Designing a minibinder against a GIY-YIG domain-containing protein

The target is a GIY-YIG domain-containing protein from an Acidobacteriota bacterium.

Target sequence: MLNSTSETNETRLWTVYLIECQDGTYYCGVCLLERLELRIAEHNSGKGARYTSARYPVKLITSTKGLNKQQAYRLEYRVKKMRRDKKIACLKNYRT

Starting binder: NEEEKEELIEYAYKTEDRLDGRARELFDLAMKKAGGGEDADKIFESYLKILSFIEDSVIILVKIIKNQ

In silico complex, binder last:
Amino acid sequence: MLNSTSETNETRLWTVYLIECQDGTYYCGVCLLERLELRIAEHNSGKGARYTSARYPVKLITSTKGLNKQQAYRLEYRVKKMRRDKKIACLKNYRT
Amino acid sequence: NEEEKEELIEYAYKTEDRLDGRARELFDLAMKKAGGGEDADKIFESYLKILSFIEDSVIILVKIIKNQ
Repeated sequence: MLNSTSETNETRLWTVYLIECQDGTYYCGVCLLERLELRIAEHNSGKGARYTSARYPVKLITSTKGLNKQQAYRLEYRVKKMRRDKKIACLKNYRT
Repeated sequence: NEEEKEELIEYAYKTEDRLDGRARELFDLAMKKAGGGEDADKIFESYLKILSFIEDSVIILVKIIKNQ
């Protein structure tokens, strides 16, 4: 059995979140769970991401409960490839 | 003091976000060039390794700051 040192970092929790932009399009992002509120405020001040800086205000549709970083970025990758109508349901499955 | 430590920790987390964003740019470019297939899977796994390295480095930095 190999050591599990990468698992010692799982106490930091990440979230995958979905926001609706001013133009009705969705943006999917990842951040530390504890920073979600601040991250949404950054998007709404035009300092979030290049995509959202032209499309604020934004509103939070849903977000996951805490995941480790690899889980969060794998989920974001999957969600970005989904049809619009599947994204919300997908992320809601990770709320528990 | 504790306020300065908290500010440095917040800066470290914001730096992680920036580095993750740079890794994402490289990932997006590589995926565009790969066009899918087995190379795409390898590129994605390499991207996750980069993100893990950044995370581990930030965790070490934060531990150092907290011990001051």

Every structure and binding outcome described here is a computational prediction, not a measurement.

Q: The starting binder is our template until a design outscores it. Its D28, in helix 1, has no stable contact with the target. What does D28->N do?

A: Predicted affinity increases, and this design becomes the template. N28 has no stable contact either, so the contacts do not explain the gain.

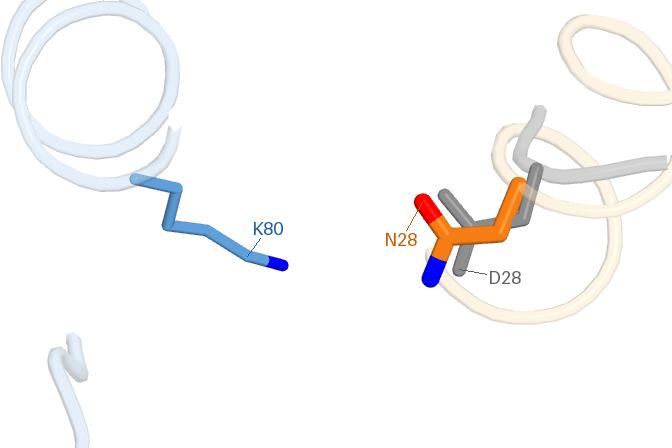
D28->N near target K80, with the old side chain gray, the new one orange and target residues blue. In every panel, a dashed line is a polar contact in that particular model; the description keeps to bonds found in a majority of the models.

Q: Binder E16, in helix 1, forms salt bridges with target R12 and K69 and rests against target W14. How does E16->W fare?

A: It scores far below the template, and no reliable binding pose emerges. A bulky, neutral ring probably cannot replace a carboxylate between positive side chains.

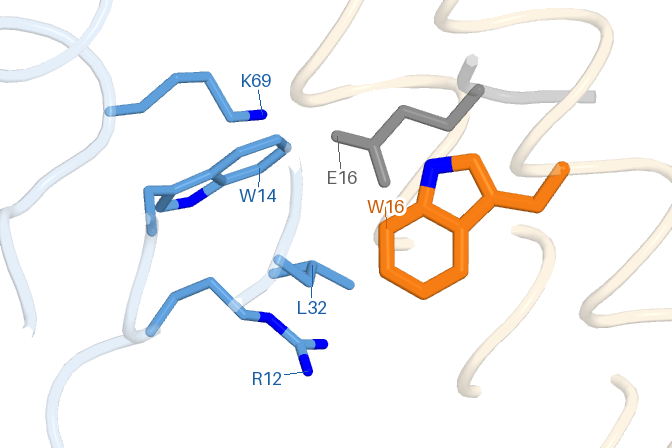
E16->W with target R12, W14, L32 and K69.

Q: Binder E10 pairs with target R35, and E16 with target R12 and K69. In helix 2, L48 lies against target Q70 and R74, and I59 against target R12. What follows from E10->R/E16->D/L48->Q/I59->V?

A: Predicted affinity is much lower, and the model cannot place the binder confidently. Charge reversal at 10 and a shorter reach at 16 are plausible causes, but the swaps cannot be judged separately.

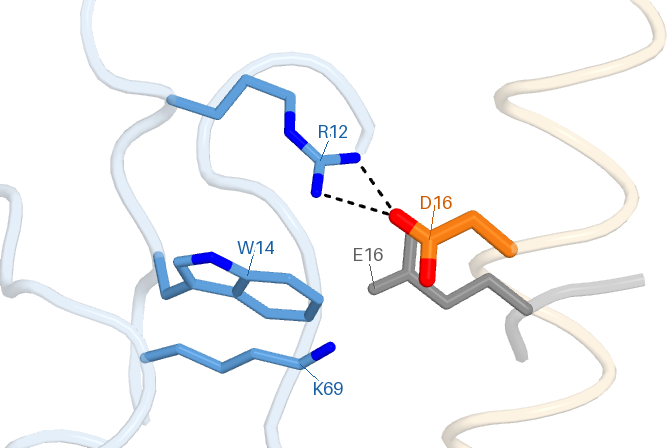
E16->D with target R12, W14 and K69.

Q: Binder D17, in helix 1, only grazes target R39. What about the longer acid, D17->E?

A: The design scores level with the template, which stays. E17 forms a salt bridge with target R35 but sits near target E42, so attraction and repulsion may cancel.

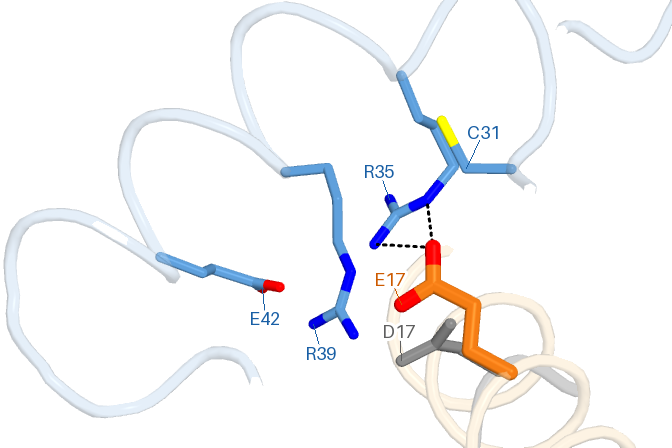
D17->E with target R35, R39 and E42.

Q: Binder E55, in helix 2, forms a salt bridge with target R12, hydrogen-bonds to W14 and leans on R12 and K69. What happens with E55->L?

A: The swap is predicted to impair binding severely, leaving no dependable pose. Leucine offers neither charge nor a hydrogen-bonding side chain, and this site likely needs them.

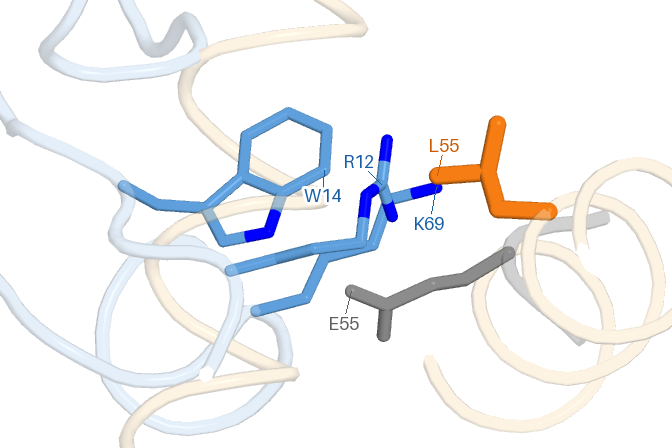
E55->L, overlaid on the template's pose, with target R12, W14 and K69.

Q: Binder Y47, in helix 2, just brushes target Y73 and E76. How does Y47->E compare?

A: It is far inferior by the score. E47 holds no lasting target contact. So light a lost touch hardly explains the drop; perhaps the ring supports the binder's fold, or an acid is unwelcome near target E76.

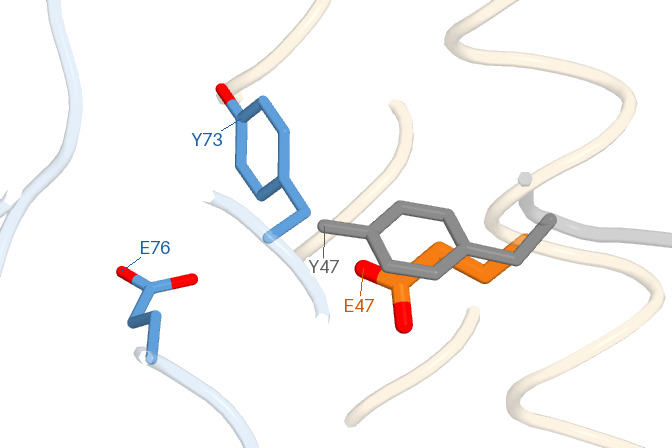
Y47->E with target Y73 and E76.

Q: Binder S52, in helix 2, hydrogen-bonds to target Q70. What does S52->D bring?

A: Predicted affinity is essentially unchanged, and the template keeps serine. D52 also bonds to Q70, suggesting that either small polar side chain serves.

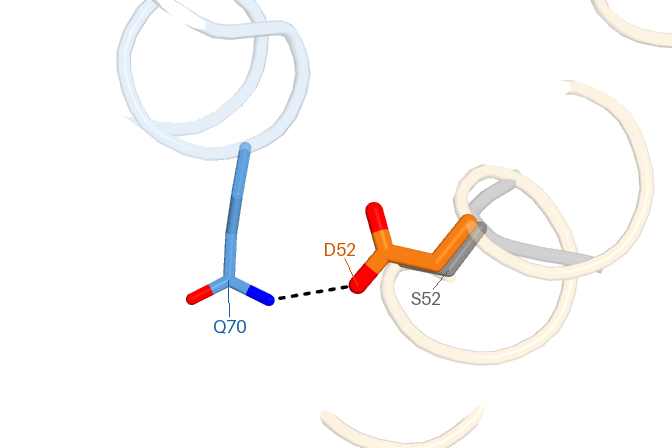
S52->D with target Q70.

Q: Binder R24, in helix 1, forms a salt bridge with target E76 while lying near the positive target K80. What comes of R24->Q?

A: Predicted affinity is higher, and Q24 joins N28 in the template. Glutamine hydrogen-bonds to both E76 and K80. Its neutral amide can donate and accept, which probably suits these oppositely charged neighbours and relieves repulsion.

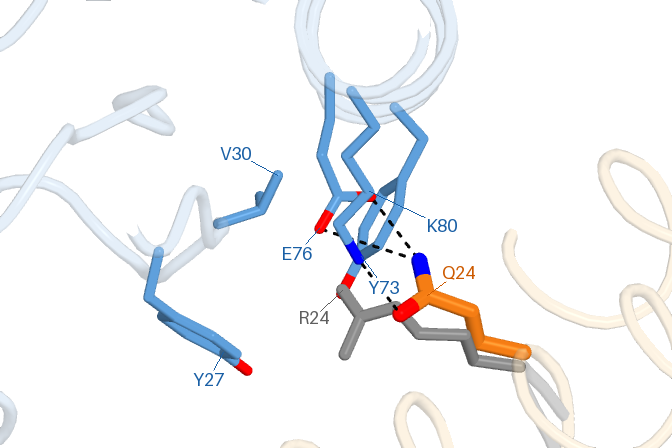
R24->Q with target Y73, E76 and K80.

Q: Binder E10 and Y13 both engage target R35, Q24 bonds to target E76 and K80, and K66 has no regular partner. Where does E10->Y/Y13->D/Q24->N/K66->R land?

A: It scores far below the template. D13 gains a salt bridge with target R12, but Y10, N24 and R66 make no stable contacts. Binder D20 also loses its hydrogen bond and packing with target Y73, and E55 its packing on target R12. These scattered losses likely outweigh the new bridge, though no one swap can be blamed.

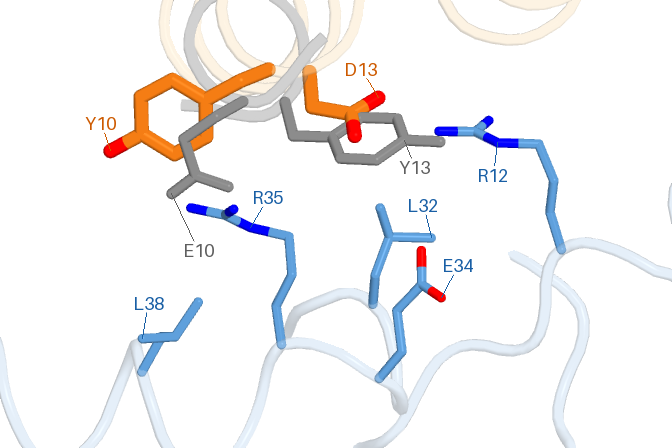
Y13->D and E10->Y with target R12, L32 and R35.

Q: Binder F27 rests on target Y77, and L48 on target Q70 and R74. L51 lies against target K69 and Y73, with a backbone hydrogen bond to K69, while I54 skims K69. What is the effect of F27->I/L48->G/L51->M/I54->L?

A: Predicted affinity decreases sharply, with no trustworthy pose. Losing an aromatic ring and placing flexible glycine in a helix could each hurt, but their effects are entangled here.

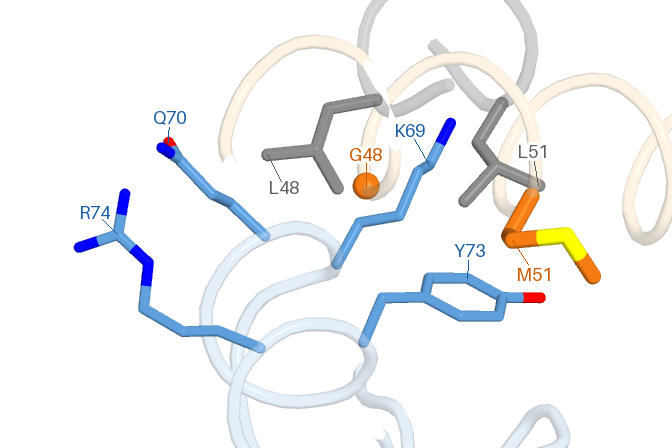
L51->M and L48->G with target K69, Q70, Y73 and R74.

Q: What about F27->E alone, at the helix 1 position that meets target Y77?

A: This design is far inferior by the score, and its placement is uncertain. The tyrosine ring probably favors a broad nonpolar partner, which glutamate cannot supply.

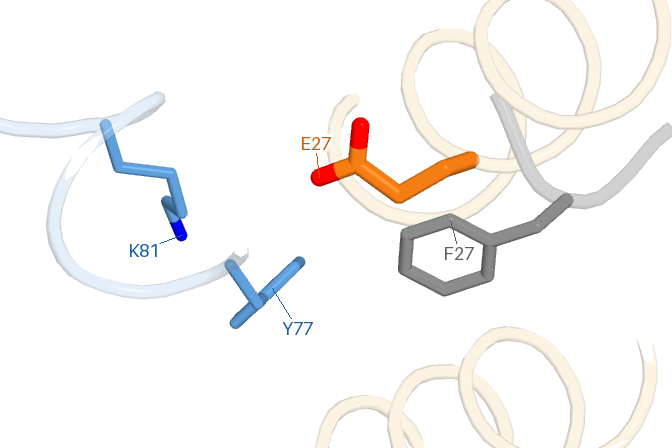
F27->E with target Y77 and K81.

Q: In the current template, binder D17 has a salt bridge with target R39 and sits near target E42. What does D17->E do in this setting?

A: Predicted affinity stays about the same, so the swap is not kept. E17 loses the bridge and remains near E42, while binder K14 gains a bridge to E42, perhaps an even trade.

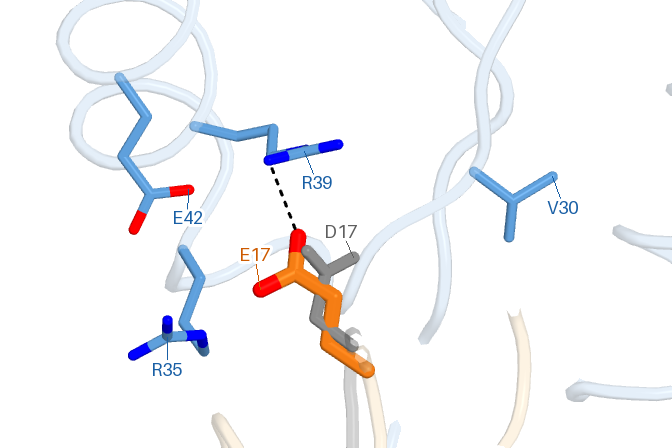
D17->E with target R35, R39 and E42.

Q: Binder E16 still joins target R12, K69 and W14. How does E16->W fare with Q24 present?

A: Predicted affinity is again far lower, with no convincing pose. The repeat supports the inference that this positive pocket needs its acid.

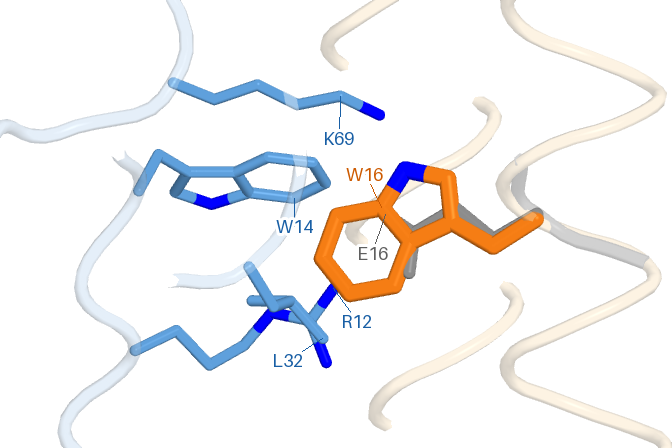
E16->W, superimposed on the template's pose, with target R12, W14, L32 and K69.

Q: Binder Q24 hydrogen-bonds to target E76 and K80. What if we make Q24->Y?

A: The swap is predicted to impair binding. Y24 keeps only the bond to K80, binder Y13 loses its contact with target R35, and binder D20 lets go of target Y73. The rigid ring may shift how helix 1 sits.

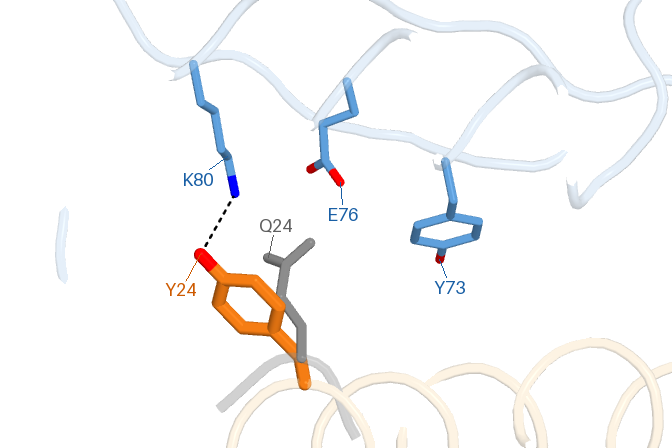
Q24->Y with target Y73, E76 and K80.

Q: Binder K14, in helix 1, makes only glancing contact with target R35 and E42. What results from K14->W?

A: It scores about even with the template, which keeps lysine. The tryptophan touches the same residues just as lightly, and binder R18 now lies near the like-charged target R39. Position 14 seems peripheral enough to tolerate bulk.

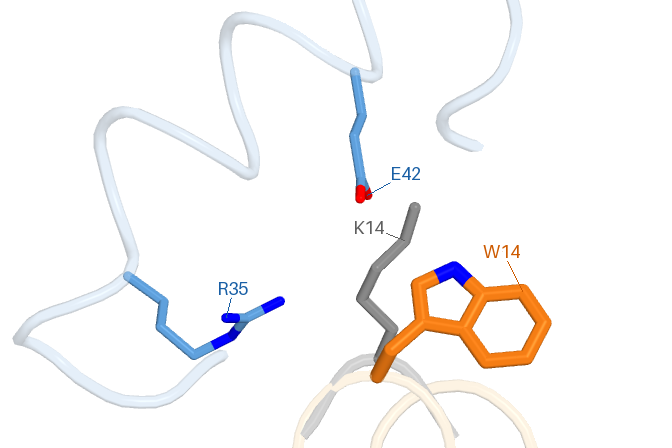
K14->W with target R35 and E42.

Q: Binder E10 and Y13 meet target R35, D17 pairs with target R39, and E55 engages target R12, W14 and K69. What do we get from E10->L/Y13->D/D17->E/E55->D?

A: Predicted affinity decreases greatly, and no credible pose is found. D17->E is neutral alone, so suspicion falls on the others: the R35 partners are replaced, and aspartate at 55 may be too short.

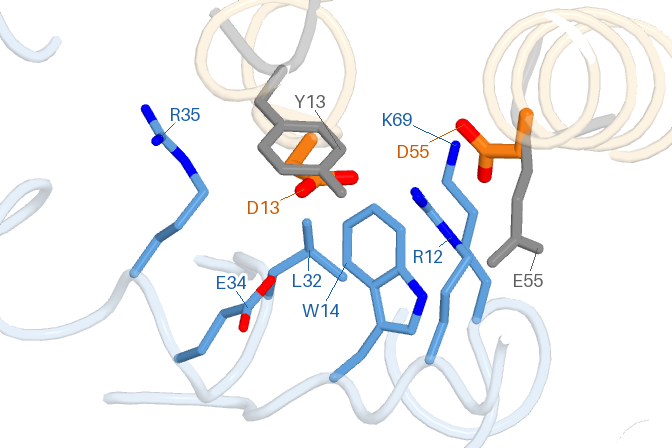
E55->D and Y13->D, laid over the template's pose, with target R12, W14, R35 and K69.

Q: Binder D17 pairs with target R39, Q24 bonds to target E76 and K80, L48 lies on target Q70 and R74, and K63 touches the target's E10. How does D17->E/Q24->R/L48->D/K63->R fare?

A: It is superior by the score and becomes the template. D48 still touches Q70 and adds a salt bridge with R74. E17 keeps the R39 bridge, still near target E42. R24 packs and pairs with E76, again close to K80, while R63 has no stable contact. Elsewhere, binder K14 pairs with target E42, M31 settles on target Y77, and F44 gains a backbone hydrogen bond to target R74. The acid beside R74 is a plausible contributor, but no design isolates it.

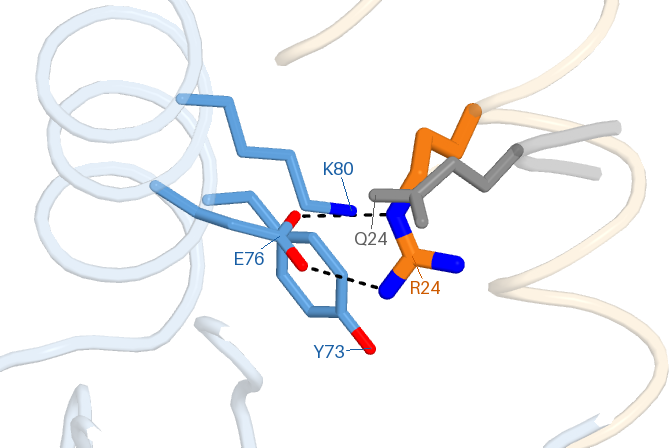
Q24->R with target Y73, E76 and K80.

That design is the best overall, scoring far above the start with a confidently predicted interface. It carries D17->E/D28->N/L48->D/K63->R, and position 24 is back to arginine.

Final binder: NEEEKEELIEYAYKTEERLDGRARELFNLAMKKAGGGEDADKIFESYDKILSFIEDSVIILVRIIKNQ

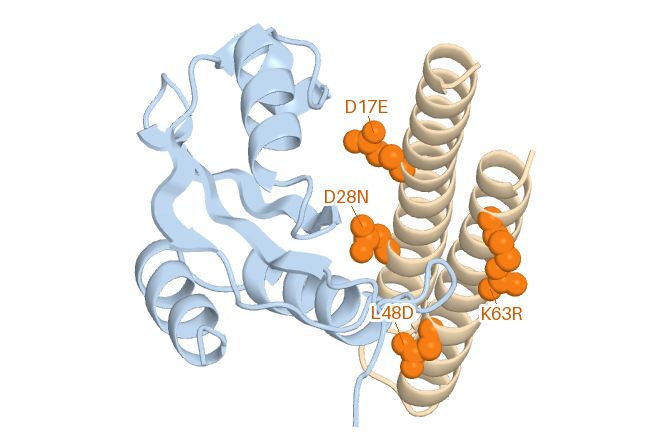
The final complex, with the target pale blue, the binder pale orange and side chains that differ from the start as orange spheres.

So what does this target want? The predictions favor glutamates at binder positions 16 and 55, facing target R12, W14 and K69, with D20 nearby bonding to K69 and Y73. They favor aromatic rings at binder 27 and 47, against target Y77 and Y73. Binder F44 and L51 supply further packing, though neither is tested alone.

The best model also sets binder acids at 10, 17 and 48 against target R35, R39 and R74, and binder Y13 against R35. Binder position 24 suits a long, flexible polar side chain: glutamine scores above arginine as a single swap, yet arginine appears in the best combination. Positions 14 and 52 tolerate the swaps tried, and asparagine is favored at 28 for reasons the contacts do not reveal.

The predictions argue against hydrophobic replacements at binder 16 or 55, acids at 27 or 47, and tyrosine at 24. Shortening the key glutamates or replacing the R35 partners also looks risky, although that evidence comes only from combined swaps.